Ranking antibody Fv variants against a Synechococcus UPF0033 protein

The target is a UPF0033 domain-containing protein from Synechococcus, possibly just one domain of it. Its site combines an exposed strand edge with the neighbouring helix.

Target sequence: MDNTIGLDLRGVPCPLNAIRCQLALEKLAVGEGLRVKLDCGEPLESVVNQFLAAGQQVDVEASSAQEATVLITRLSP

Starting Fv: VH: EVQLVQSGAEVKKPGSSVKVSCKASGGTSDVYFISWVRQAPGQGLEWMGVILQNVGLPNYAQKFQGRVTITADESTSTAYMELSSLRSEDTAVYYCARSLNKRLQNIRMLYWGQGTLVTVSS VL: NFMLTQPHSVSESPGKTVTISCTRSSGGIGRVGVQWYQQRPGSAPTTVIYDDNKRPSGVPDRFSGSIDSSSNSASLTISGLKTEDEADYYCQSSESSTWYAVFGGGTKLTVL

Here is the predicted structure of the unmutated complex.
Amino acid sequence: MDNTIGLDLRGVPCPLNAIRCQLALEKLAVGEGLRVKLDCGEPLESVVNQFLAAGQQVDVEASSAQEATVLITRLSP
Amino acid sequence: EVQLVQSGAEVKKPGSSVKVSCKASGGTSDVYFISWVRQAPGQGLEWMGVILQNVGLPNYAQKFQGRVTITADESTSTAYMELSSLRSEDTAVYYCARSLNKRLQNIRMLYWGQGTLVTVSS
Amino acid sequence: NFMLTQPHSVSESPGKTVTISCTRSSGGIGRVGVQWYQQRPGSAPTTVIYDDNKRPSGVPDRFSGSIDSSSNSASLTISGLKTEDEADYYCQSSESSTWYAVFGGGTKLTVL
Repeated sequence: MDNTIGLDLRGVPCPLNAIRCQLALEKLAVGEGLRVKLDCGEPLESVVNQFLAAGQQVDVEASSAQEATVLITRLSP
Repeated sequence: EVQLVQSGAEVKKPGSSVKVSCKASGGTSDVYFISWVRQAPGQGLEWMGVILQNVGLPNYAQKFQGRVTITADESTSTAYMELSSLRSEDTAVYYCARSLNKRLQNIRMLYWGQGTLVTVSS
Repeated sequence: NFMLTQPHSVSESPGKTVTISCTRSSGGIGRVGVQWYQQRPGSAPTTVIYDDNKRPSGVPDRFSGSIDSSSNSASLTISGLKTEDEADYYCQSSESSTWYAVFGGGTKLTVL
């Protein structure tokens, strides 16, 4: 679980932020992670809901009123 | 040393709303979840929803969708639960509970508030 | 969208061991952590087990939790029963595809 790639998507609007997360996650093996910085509000909510519904593991590692760092781990369905 | 202190008991009429507060103190970290759980007299525990405290991102049990609003005030470390269109069946003790984990899929209630009795009567 | 089923009540004598079951209706019990809560009459719940088998600080080691994948169930085991263990016990788990928690119906433990 040490292979984690990072993205900074602050300032990137919906749906482009979720699309970039999906494309990056598709390059990972099961058990590997994508660490993403996102603006709070709709960008965070959209990305969180998308990957929960897709059955991926979602951890919020850091948060404030303005931004959050989310770790998305690819799971074996 | 994590403490959750809730607002006092309330008596409400049917059709009105109630807003219960839950102030967190102690513990670590800028990332934590507050769940809201209720218990009607003589009944079991019923999960109502959750909020990611510092972000203010909530999720609700389907039963309460449309009547419950869970909010957070980062500056005071306080979460709020508001239940509208109250009915006698909403008479219950309302608890807040804090998780220290970061994983959304694993809701763990490690620390509990003292409970707030809400009585709905004519 | 699942249920957790617990026996309504269990009883056992002081000093003995009791096991309270918690069966999940759909989805694997072991995919997401199972929590156990103790509630004495008139009190708020307290957490005795989290993540299947871990105890919070201050919970005695006579409380243990386990998972049985074959029956799709979790168990709370309390050994060396004391009269103070008389309480309601709730299991709880989460939906793996959403941000959602479910409680079992609760089990009343009587220590005779």

The helix contributes Leu44, Glu45, Val48, Leu52 and Ala53, and the strand runs from Gln57 to Ser63. Binder residues are marked HC (heavy chain) or LC (light chain), and unmarked residues are the target's. Numbering is sequential along each chain, not by an antibody scheme. All structures and effects on binding here are computed rather than measured. Each design is compared with the best so far, called the template.

1. With HC Q53P, affinity for the target will probably stay put. Neither glutamine nor proline makes steady target contact from this CDR-H2 position, and the starting Fv remains the template.

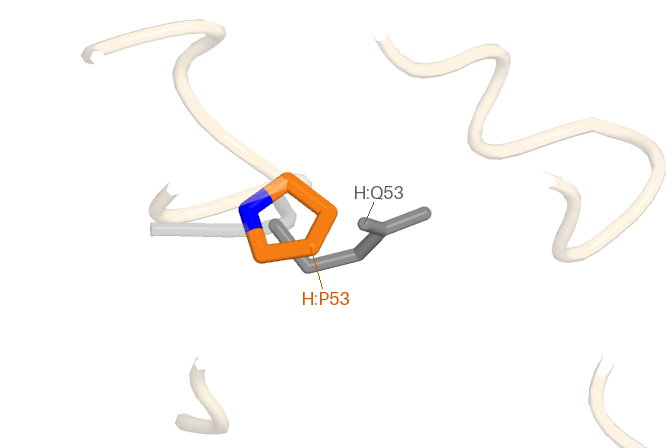
HC Q53P, with the old side chain gray and the new one orange; target residues, otherwise blue, are too distant to draw. Each close-up shows one of several predicted models, with close polar atoms joined by dashes; the text counts only contacts that most of the models share.

2. There is reason to expect that HC V31L with HC R103Y makes binding far weaker. In the template, HC Val31 (CDR-H1) rests against Val60 and Ala62, while HC Arg103 (CDR-H3) hydrogen-bonds to Gln57 and forms a salt bridge with Asp59. The variant cannot be placed reliably, so its contacts are unknown. Tyrosine lacks the charge for that bridge, but either mutation could be responsible.

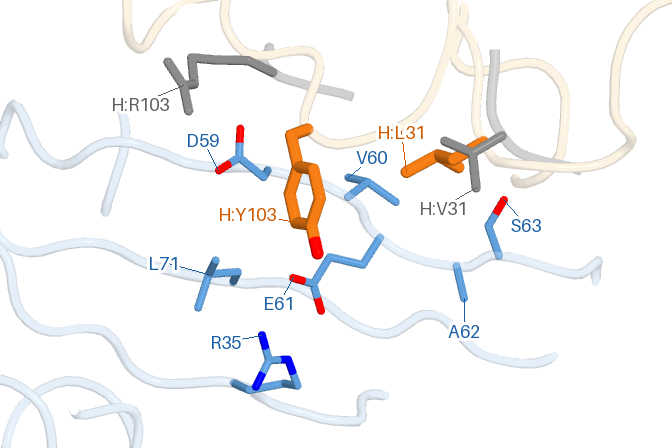
HC R103Y and HC V31L overlaid on the template's pose, near target residues including Asp59, Val60 and Ala62.

3. Predicted affinity following HC P58K and HC L110D increases over the template. Neither position, in CDR-H2 and CDR-H3 respectively, touches the target steadily before or after, so the contacts don't explain the gain. Both mutations are carried forward.

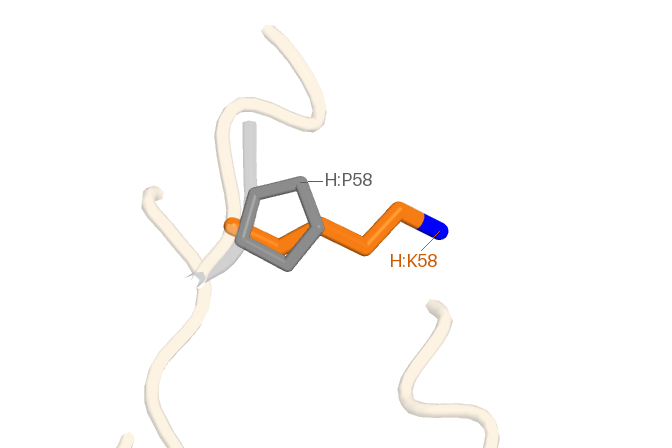
HC P58K, with no target residue near enough to draw.

4. Adding HC V31L and HC Q105H should make binding much weaker. HC Gln105 in CDR-H3 lies against Leu52 and Gln57 and hydrogen-bonds to the backbone of Gln56 and Val58. Histidine keeps only the Gln57 contact, while HC Leu31 keeps Val60 but loses Ala62 and Ser63. A flexible amide plausibly suits exposed backbone better than a ring does, though the two effects aren't separated.

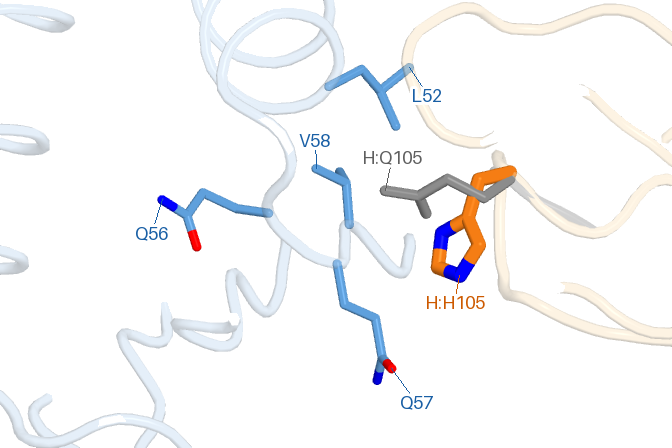
HC Q105H beside target Leu52, Gln56, Gln57 and Val58.

5. With HC R103K and HC Q105V, affinity will probably fall sharply. No reliable bound arrangement emerges. Lysine keeps the charge but lacks the forked tip with which arginine can engage both Gln57 and Asp59, and valine's side chain cannot hydrogen-bond to the strand. Either may contribute.

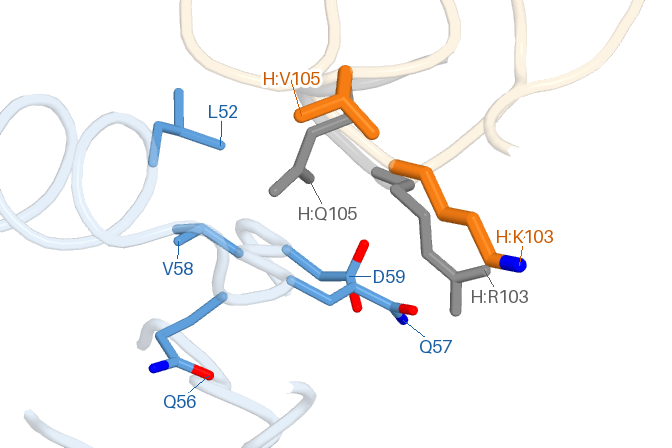
HC R103K and HC Q105V with target Leu52 and Gln56 through Asp59.

6. There is reason to expect weaker binding from HC V31R with HC K102M. HC Arg31 gains a hydrogen bond to the Glu61 backbone but loses Val60 and Ser63. In CDR-H3, HC Met102 keeps the main-chain pairing with Val60 but drops lysine's contacts with Glu61. A new backbone bond between LC Ser97 and Ala53 doesn't make up the difference. The cost may lie in poorer CDR-H1 packing or the lost CDR-H3 charge.

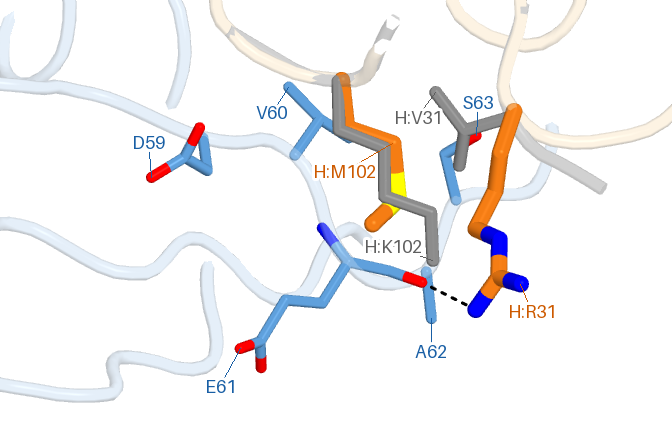
HC K102M and HC V31R along target Asp59 through Ser63.

7. Predicted affinity following LC S96T is about maintained. Serine and threonine both just graze Leu52 from CDR-L3. HC Leu104 loses contact with Val48 and Val60 in this model, without evident cost. The template is unchanged.

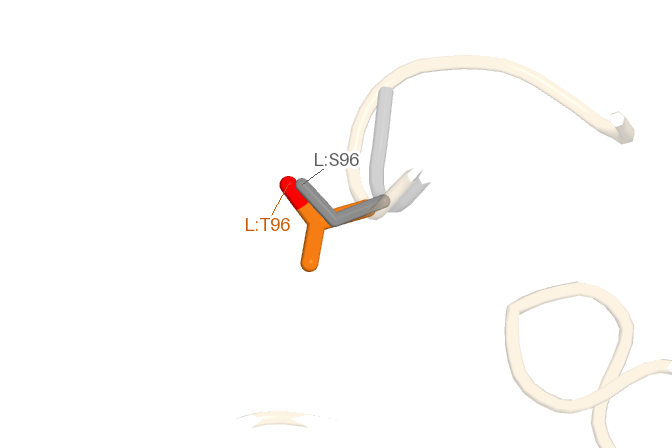
LC S96T, with no target residue within drawing range.

8. Adding HC R103F and LC S96D should weaken binding greatly. HC Phe103 still touches Gln57 but has neither the hydrogen bond to it nor the Asp59 salt bridge. Its neighbours loosen too: HC Lys102 loses its Val60 packing and Glu61 hydrogen bond, and HC Gln105 loses Gln57. LC Asp96 remains marginal to Leu52, and LC Ser97 gains a backbone bond to Ala53. Losing arginine is the likelier cause, though it isn't isolated.

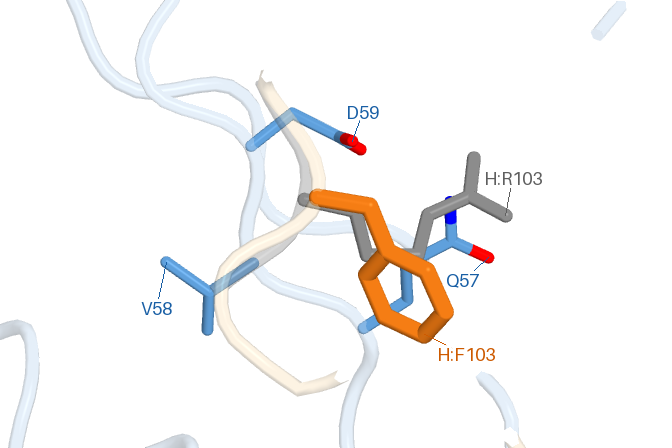
HC R103F beside target Gln57, Val58 and Asp59.

9. With HC F33S and LC W99M, affinity will probably increase. HC position 33 in CDR-H1 has no steady target contact either way, and LC position 99 in CDR-L3 only brushes Leu52 before and after. Both shed aromatic bulk, but the contacts offer no explanation. The pair joins the template.

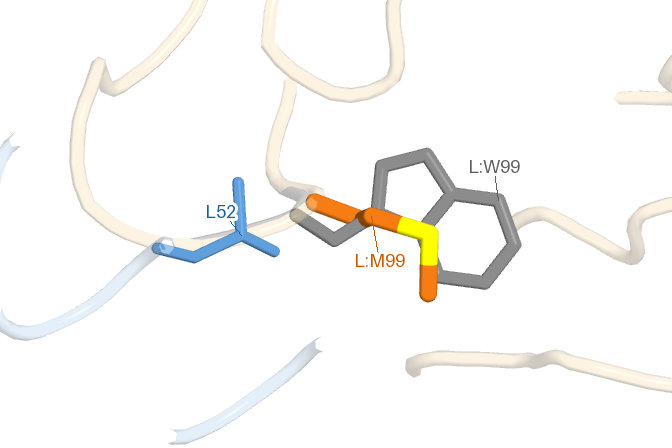
LC W99M next to target Leu52.

10. There is reason to expect that HC R103M with LC M99I makes binding weaker. LC Ile99 now packs against Leu52, but HC Met103 retains only its packing against Gln57. Methionine offers length without charge, which again suggests that the polar bonds to Gln57 and Asp59 matter.

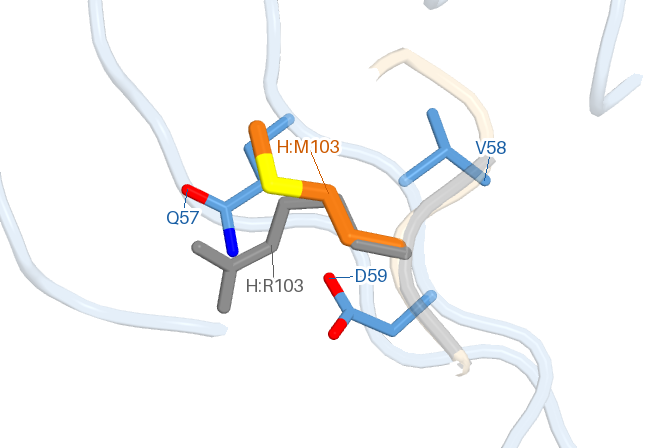
HC R103M with target Gln57, Val58 and Asp59.

11. Computed affinity following HC K102R and HC L104M stays about level with the template. Both positions keep their main-chain bonds, to Val60 and Val58 respectively. HC Arg102 trades the Glu61 hydrogen bond for packing against Val60 and Glu61, and HC Met104 reaches Leu52 instead of Val48. Preserving charge, hydrophobicity and strand pairing seems sufficient, but neither mutation is kept.

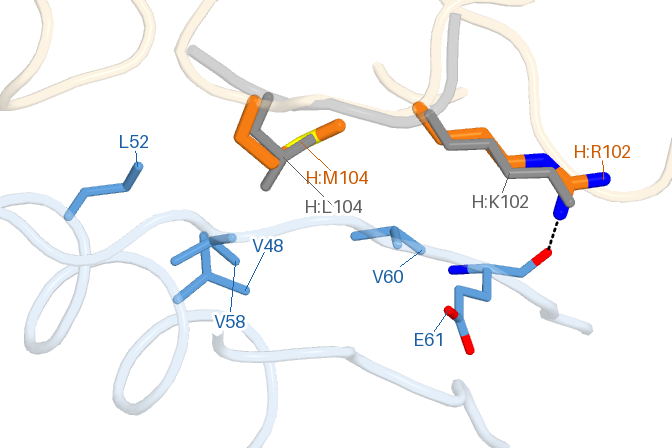
HC L104M and HC K102R among target Val48, Leu52, Val58, Val60 and Glu61.

12. Adding HC Q105L should make binding far weaker. Leucine still meets Leu52 but loses the Gln57 contact and the hydrogen bonds to the Gln56 and Val58 backbone. Since this is a lone mutation to a similarly sized residue, the amide is very likely what counts.

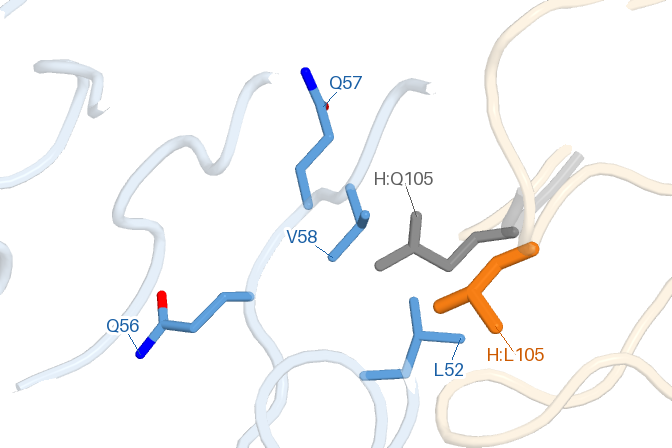
HC Q105L facing target Leu52, Gln56, Gln57 and Val58.

13. With HC L52K and HC V55Y, both in CDR-H2, affinity will probably drop steeply. HC Leu52 touches Val60, whereas lysine finds no steady partner. HC Tyr55 keeps valine's contacts with Cys40, Leu44 and Ser63 and adds Val60. A charge beside this nonpolar patch may be costly, or the ring may crowd it.

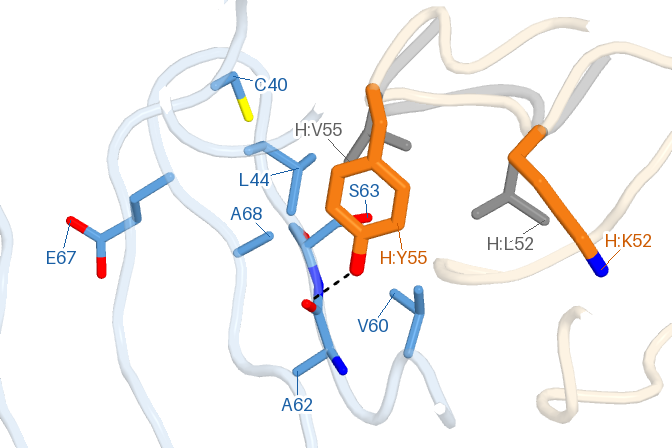
HC V55Y and HC L52K near target residues including Cys40, Leu44, Val60 and Ser63.

14. There is reason to expect that HC Q53P, on the current template, makes binding stronger. The position still has no steady target contact, but HC Asp30 gains a hydrogen bond to the Ser63 backbone, HC Val55 moves from Cys40 and Ser63 to Val60, and HC Leu52 leaves Val60. Proline may reshape the loop in a way that depends on background, since it is neutral in design 1. The mutation is kept.

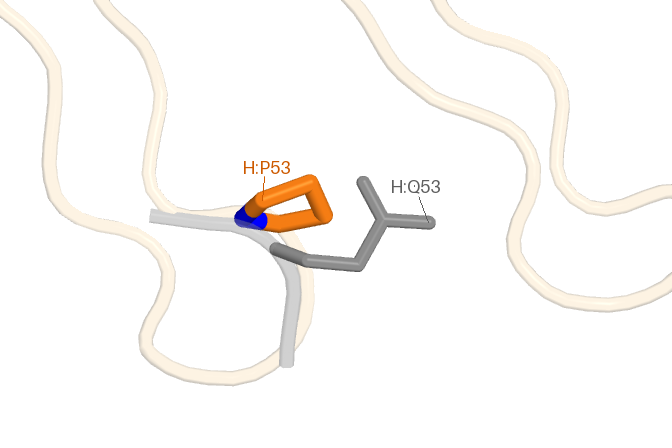
HC Q53P, with no target residue close enough to show.

15. Predicted affinity following HC L57Q decreases. HC Leu57 in CDR-H2 covers Leu44, Glu45 and Val48 on the helix, while glutamine keeps only Val48 and hydrogen-bonds to Asn49. HC Asn54, HC Val55 and LC Met99 gain contacts, but HC Lys102 loses its Glu61 hydrogen bond and HC Leu104 loses Val48. This helix face apparently prefers a nonpolar partner, and the template stands.

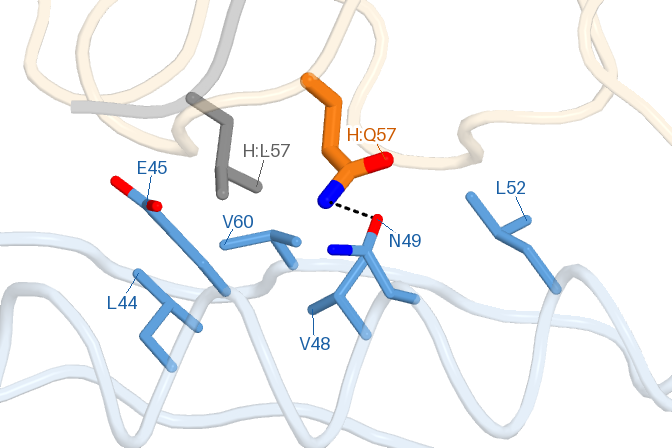
HC L57Q with target residues including Leu44, Glu45, Val48 and Asn49.

The best of the series is design 14, which carries HC F33S, HC Q53P, HC P58K, HC L110D and LC W99M. It is predicted to bind far better than the start, with a confidently modelled interface.

Final sequence: VH: EVQLVQSGAEVKKPGSSVKVSCKASGGTSDVYSISWVRQAPGQGLEWMGVILPNVGLKNYAQKFQGRVTITADESTSTAYMELSSLRSEDTAVYYCARSLNKRLQNIRMDYWGQGTLVTVSS VL: NFMLTQPHSVSESPGKTVTISCTRSSGGIGRVGVQWYQQRPGSAPTTVIYDDNKRPSGVPDRFSGSIDSSSNSASLTISGLKTEDEADYYCQSSESSTMYAVFGGGTKLTVL

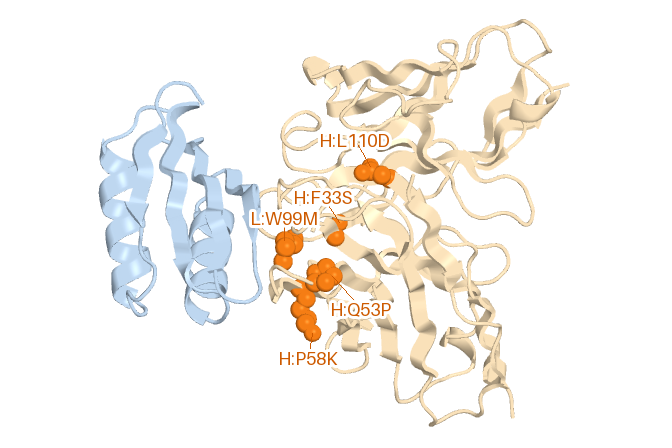
The final complex, with the target pale blue, the binder pale orange and side chains that differ from the start as orange spheres.

The predictions favor a CDR-H3 that pairs with the target's strand through the backbone of HC positions 102 and 104. Lysine and leucine serve there, as do arginine and methionine together. The clearest side-chain preference is HC Gln105, whose amide meets exposed backbone. HC Arg103 opposite Gln57 and Asp59 also looks important, although it is only ever replaced alongside another mutation.

Around that core, the models favor nonpolar HC Leu57 on the helix and, on evidence from paired mutations, compact HC Val31 and HC Val55. Avoid stripping the CDR-H3 polar bonds, making HC position 57 polar, or combining charge at HC position 52 with bulk at HC position 55. The predicted gains all come from positions with little or no direct contact, with the main contact residues left in place.